The binder covers a surface of its target, a transcription regulator, where helices meet strands. Nonpolar side chains fill the middle of this patch, with charged and polar ones around them. The binder, an 83-residue minibinder, lays its first and third helices across it.

Target sequence: MSALGEQKRYSEMTKQELQQEIAELTEKARKAERMGMVNEYAVYERKIAMAKAYLLDPNDFQPGEIYEIEGDPGEYFKVRYLKGVFAWGYRLKGNGEEEALPISLLCKPNR

Starting binder: PVERLERLLDEMPDALANLEVDDRQALIREYTQAFEDEARRVEREYGGDPEIMAQLDELQRAFSASVRWFQKFVEDMLAARAQ

All structures and binding outcomes here are computational estimates, and none has been measured. Each design is made from the incumbent, the best binder so far, and compared with it. Mutations are always in the binder.

## Design 1: E6->L, D10->A, E20->R

Computed against the starting binder, E6->L, D10->A and E20->R are together negative for binding. In helix 1, binder A10 still touches target K83 but cannot keep aspartate's salt bridge, and binder L6 only grazes that lysine. Binder loop position 20 remains marginal to target Q7. The lost charge pair is a plausible cause, though it is not isolated.

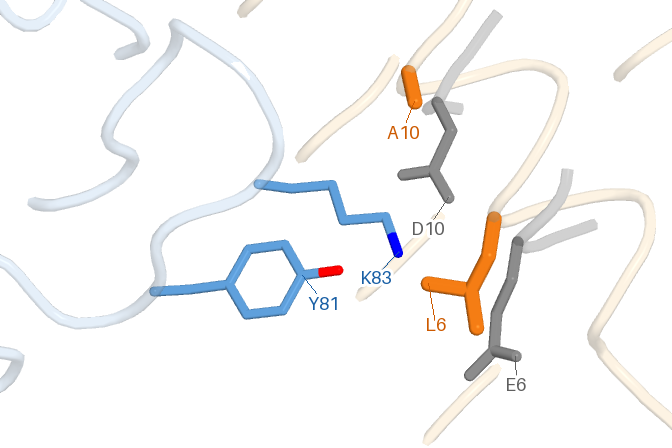
D10->A and E6->L near target Y81 and K83, with old side chains gray, new ones orange and target residues blue. Each close-up shows one of several predicted models, with close polar atoms joined by dashes; the text follows the consensus of the predictions, so the two can differ.

## Design 2: D14->Q

D14->Q likely disfavors complex formation. Binder D14, in helix 1, forms a salt bridge with target R9 and hydrogen bonds with target S11 and Y54. Of these, neutral glutamine keeps only the bond to S11, suggesting that this polar site prefers a short, charged side chain. The starting binder remains the incumbent.

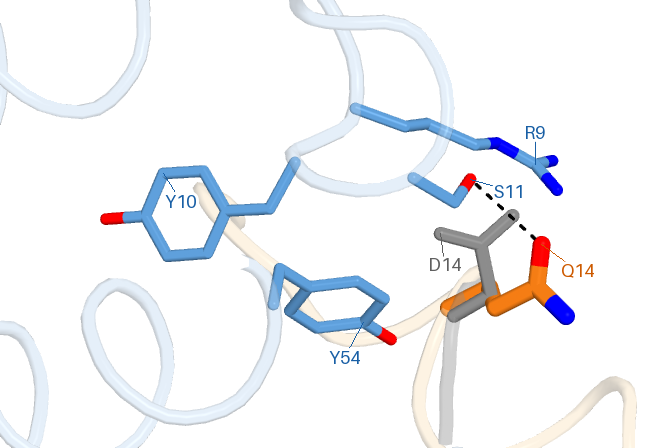
D14->Q with target R9, Y10, S11 and Y54.

## Design 3: D76->L

The D76->L change is predicted to help binding. This helix 3 position gives up a salt bridge with target R46 and stays against target A42, whose methyl group probably suits leucine better. Target R46 finds other partners: binder K72 rests against it, and binder W69 gains a backbone hydrogen bond with it. This design becomes the incumbent.

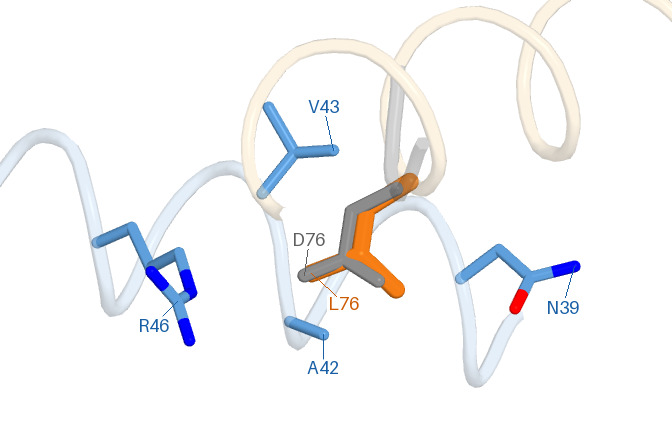
D76->L with target N39, A42, V43 and R46.

## Design 4: F73->L

With F73->L on the binder, predicted affinity about matches the incumbent's. In helix 3, phenylalanine lies against target R46 and K47, whereas leucine meets target V43 and R46. Binder R24 also comes near the like charge of target K47. The exchange looks roughly even, and the incumbent stands.

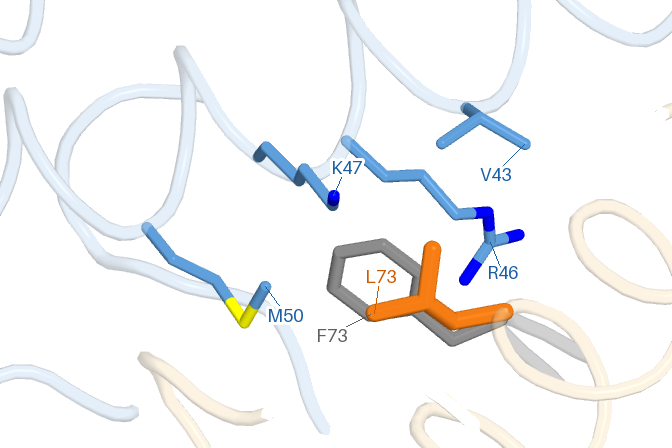
F73->L with target V43, R46, K47 and M50.

## Design 5: E6->D

Modelled on the target, E6->D is a probable impairment. Binder E6 has no stable contact, while the shorter aspartate forms a salt bridge with target K83. The contacts do not explain the decline, so an added charge pair is no guarantee of progress. The incumbent is unchanged.

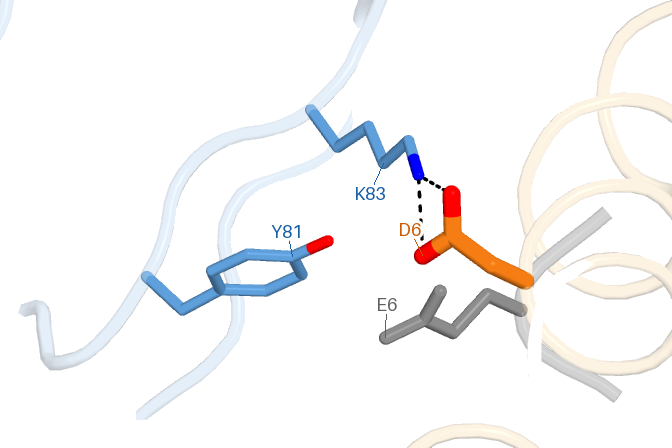
E6->D with target Y81 and K83.

## Design 6: E30->D, E58->K, M77->I

Computed against the incumbent, E30->D, E58->K and M77->I are negative for binding and are dropped. Binder position 30, in helix 2, has no lasting target contact, and position 77 touches target V43 either way. The likeliest culprit is helix 3 position 58, where a salt bridge with target R80 gives way to neighboring positive charges.

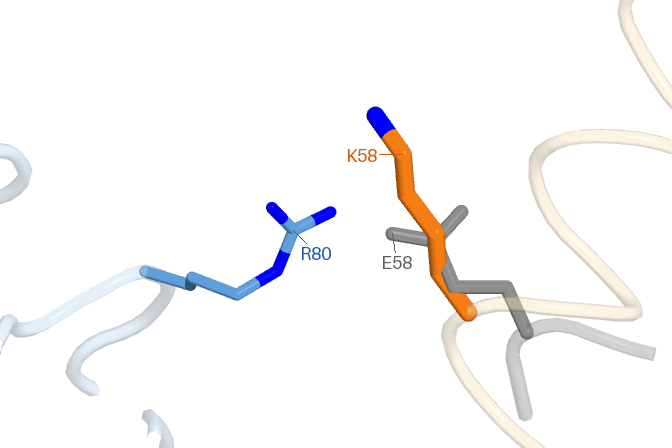
E58->K with target R80.

## Design 7: L19->M, Y31->Q, L76->M

Combining L19->M, Y31->Q and L76->M likely disfavors complex formation. Binder loop position 19 loses a faint contact with target Q7, while binder M76 reaches target R46 as well as A42. Binder position 31, in helix 2, stays off the interface. These contacts offer no clear explanation, and the incumbent holds.

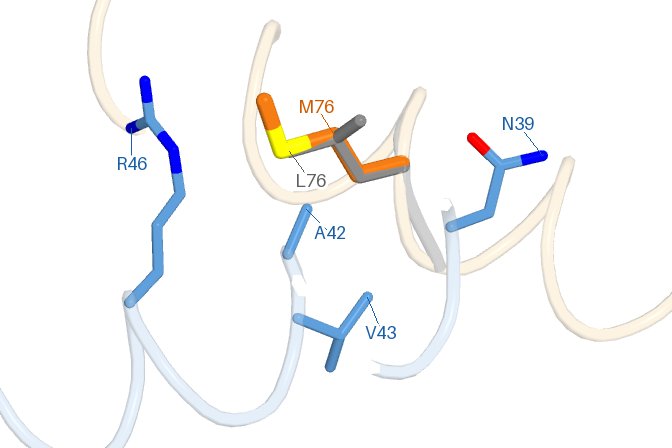
L76->M with target N39, A42, V43 and R46.

## Design 8: E6->D, A62->G, S66->A

The combined E6->D, A62->G and S66->A change is predicted to help binding. Binder D6 again pairs with target K83. In helix 3, G62 keeps the backbone hydrogen bond to target W88, while A66 loses serine's hydrogen bond to it and only brushes target W88 and A100. Since E6->D alone fares worse, the gain may come from the smaller side chains near the tryptophan, or from the combination. All three mutations enter the incumbent.

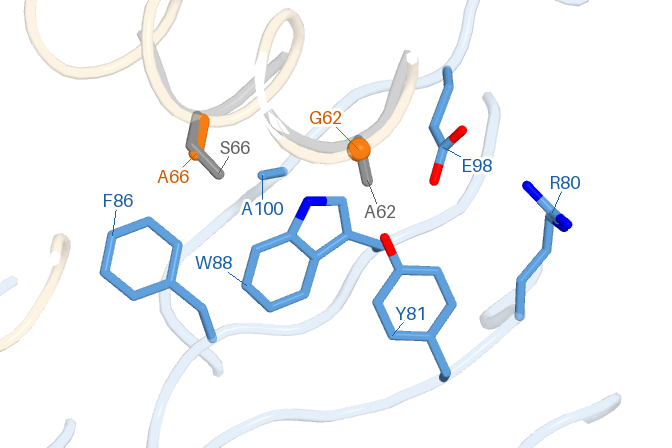
A62->G and S66->A with target residues including F86, W88 and A100.

## Design 9: I28->L

With I28->L, expected affinity is about level with the incumbent's. Neither isomer makes a steady target contact from this helix 2 position, which fits the flat result. The binder keeps I28.

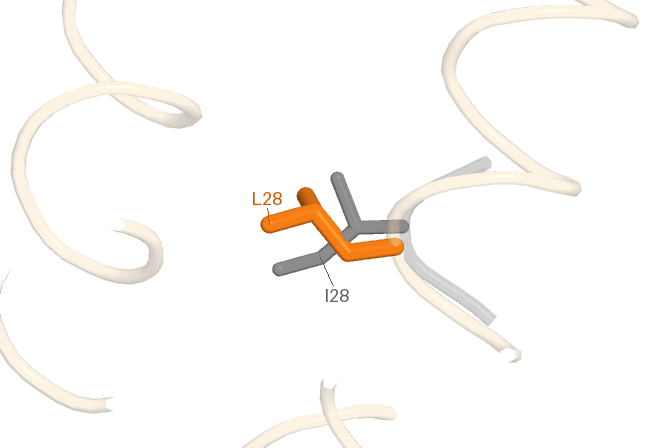
I28->L, with no target residue near enough to draw.

## Design 10: L9->M, E58->Y, F70->I

On the target, L9->M, E58->Y and F70->I are a probable large impairment. Binder M9, in helix 1, loses leucine's contact with target W88. In helix 3, I70 keeps target F86 but loses M50, and Y58 trades the salt bridge with target R80 for contact with target Y81 and W88. Binder D14 also loses its salt bridge, and binder G62 its backbone hydrogen bond. Any of these losses could contribute, and none of the mutations is kept.

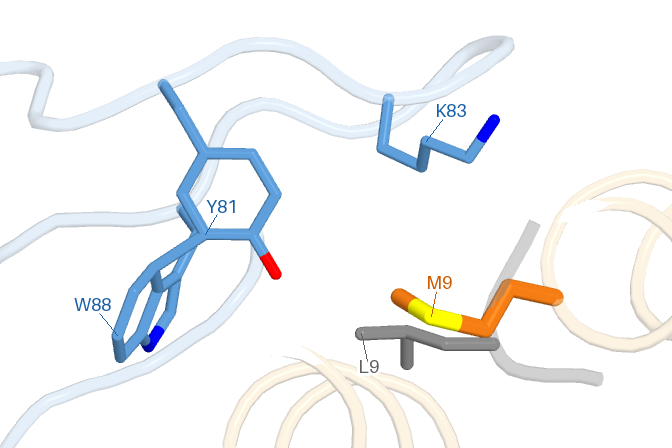
L9->M with target Y81, K83 and W88.

## Design 11: F73->L

Computed against the present incumbent, F73->L is positive for binding and is carried forward. Phenylalanine here touches target R46, K47 and M50, and leucine again meets V43 and R46. Binder A66 now settles against target W88, and binder M77 reaches target K47. The same mutation is neutral in design 4, so its value seems to depend on the mutations from design 8, perhaps through how helix 3 sits.

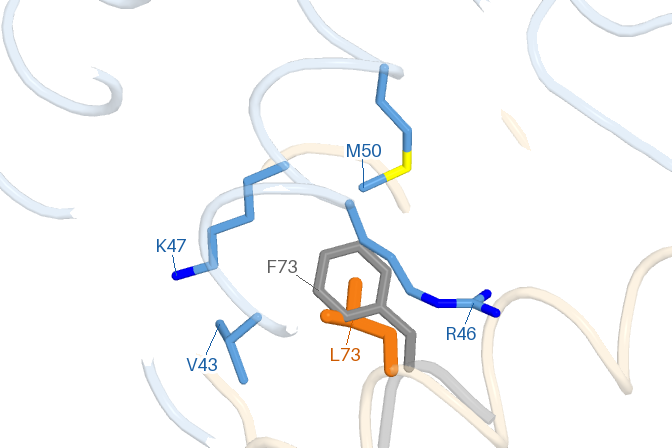
F73->L beside target V43, R46, K47 and M50.

## Design 12: A17->L, E58->I, Q83->L

Together, A17->L, E58->I and Q83->L likely disfavor complex formation by a wide margin. Binder L17, in helix 1, adds target M50 to its contact with Y10, and the binder's last residue still only skims target N39. Binder I58 touches target Y81 but cannot pair with R80, and binder D14 loses its salt bridge with target R9. The lost charge pairs may outweigh the added nonpolar contact. The incumbent stays.

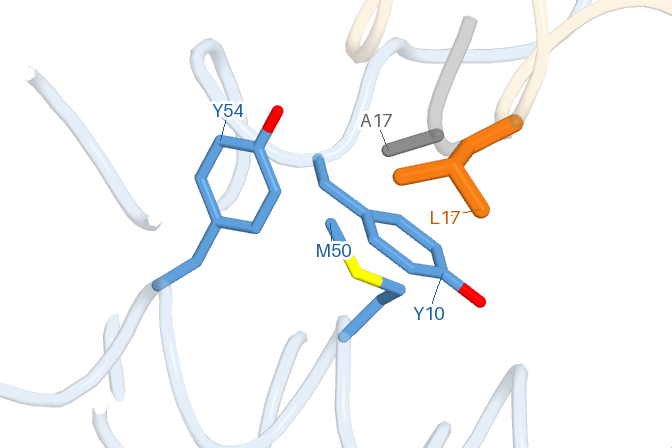
A17->L with target Y10, M50 and Y54.

## Design 13: D6->W

The D6->W change is predicted to be neutral for binding. Tryptophan replaces the salt bridge with target K83 by lying against target Y81 and K83, and binder L9 shifts its contact from that lysine to the tyrosine. Ring contact apparently compensates for the charge pair. The incumbent retains D6.

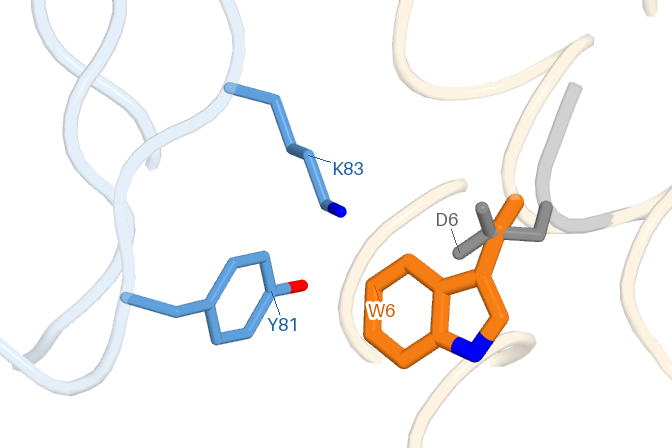
D6->W with target Y81 and K83.

## Design 14: L76->F

With L76->F, modelled affinity is comparable to the incumbent's. The ring touches target R46 as well as A42, while binder M77 loses target K47. The site seems to tolerate a larger nonpolar group without rewarding it, and leucine stays.

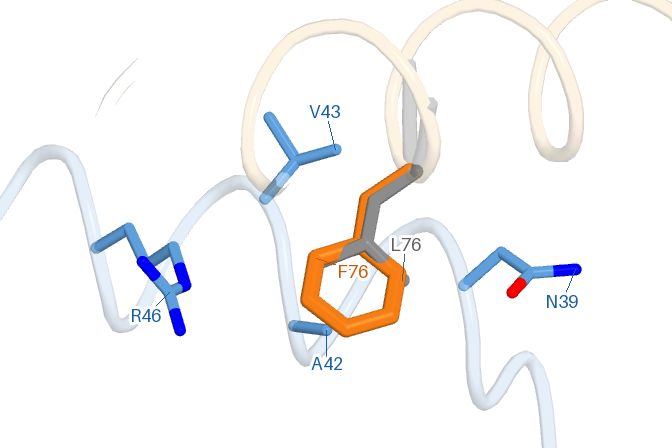
L76->F with target N39, A42, V43 and R46.

## Design 15: D6->E, N18->E, G62->N

Modelled on the target, D6->E, N18->E and G62->N are a probable impairment. Binder E6 touches target K83 without a salt bridge. In the binder's loop, E18 exchanges a hydrogen bond to the target K8 backbone for one to Y10, and brings its negative charge near target E21. Binder N62 keeps its backbone bond and adds contact with target Y81 and W88, but binder D14 loses its bonds to target R9 and Y54. The disturbed polar network may be responsible, and the set is discarded.

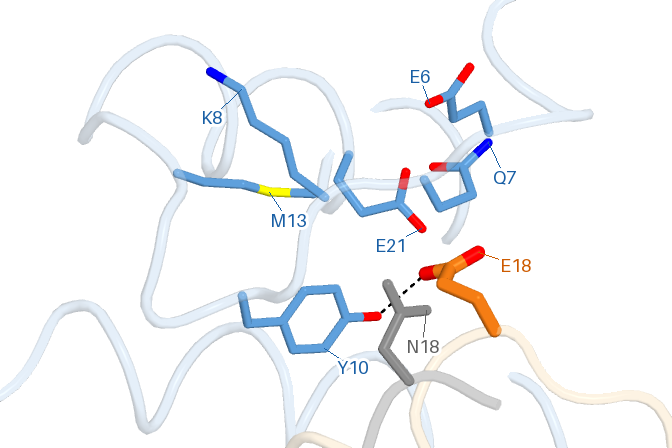
N18->E with target residues including Q7, K8, Y10 and E21.

## Design 16: A17->M

Computed against the incumbent, A17->M is negative for binding. Alanine touches only target Y10, whereas methionine also reaches target M50, Y54 and F86. Binder R24 meanwhile approaches the positive target K47. Crowding or repulsion might offset the extra contact, but the contacts do not settle the cause. Alanine stays.

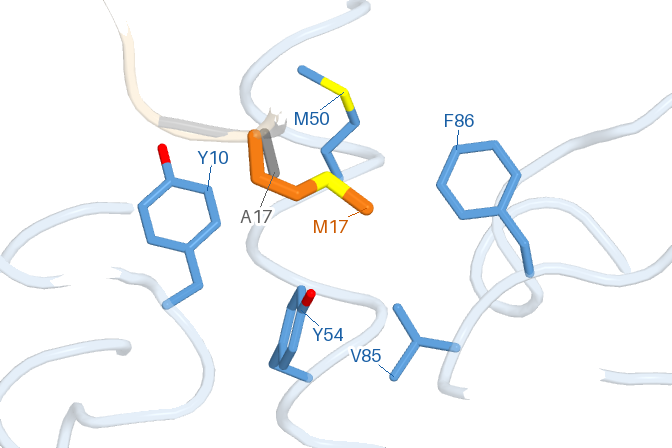
A17->M with target Y10, M50, Y54, V85 and F86.

## The final binder and what the target wants

The best overall is design 11, which carries E6->D, A62->G, S66->A, F73->L and D76->L. It is predicted to bind far better than the starting binder, and its interface is modelled with confidence.

Final binder: PVERLDRLLDEMPDALANLEVDDRQALIREYTQAFEDEARRVEREYGGDPEIMAQLDELQRGFSAAVRWFQKLVELMLAARAQ

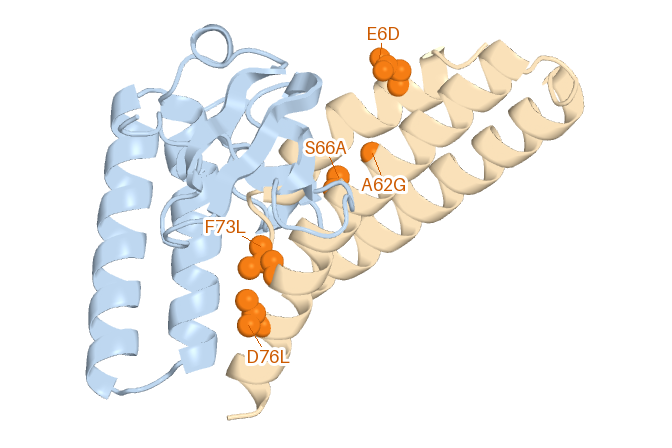
The final complex, with the target pale blue, the binder pale orange and side chains that differ from the start as orange spheres.

In the models, the binder's nonpolar side chains carry the middle of the interface: W69 and F70 cover target M50 and F86, P13 meets target F86, and L9 meets target W88. None of these is varied alone. Along helix 3, the predictions favor leucine or phenylalanine at 76, beside target A42. They also favor small residues at binder 62 and 66, as a set with D6, and leucine at 73 once that set is present.

Around this center, the predictions favor aspartate at binder 14, facing target R9, S11 and Y54, and a small alanine at binder 17. On weaker evidence from combined mutations, they favor keeping binder D10 by target K83, binder N18 by the target K8 backbone, and binder E58 by target R80. Binder position 6 accepts aspartate or tryptophan in the final setting. The predictions argue against removing the charge at 14, adding bulk at 17 and, less certainly, placing like charges beside target R80 or E21.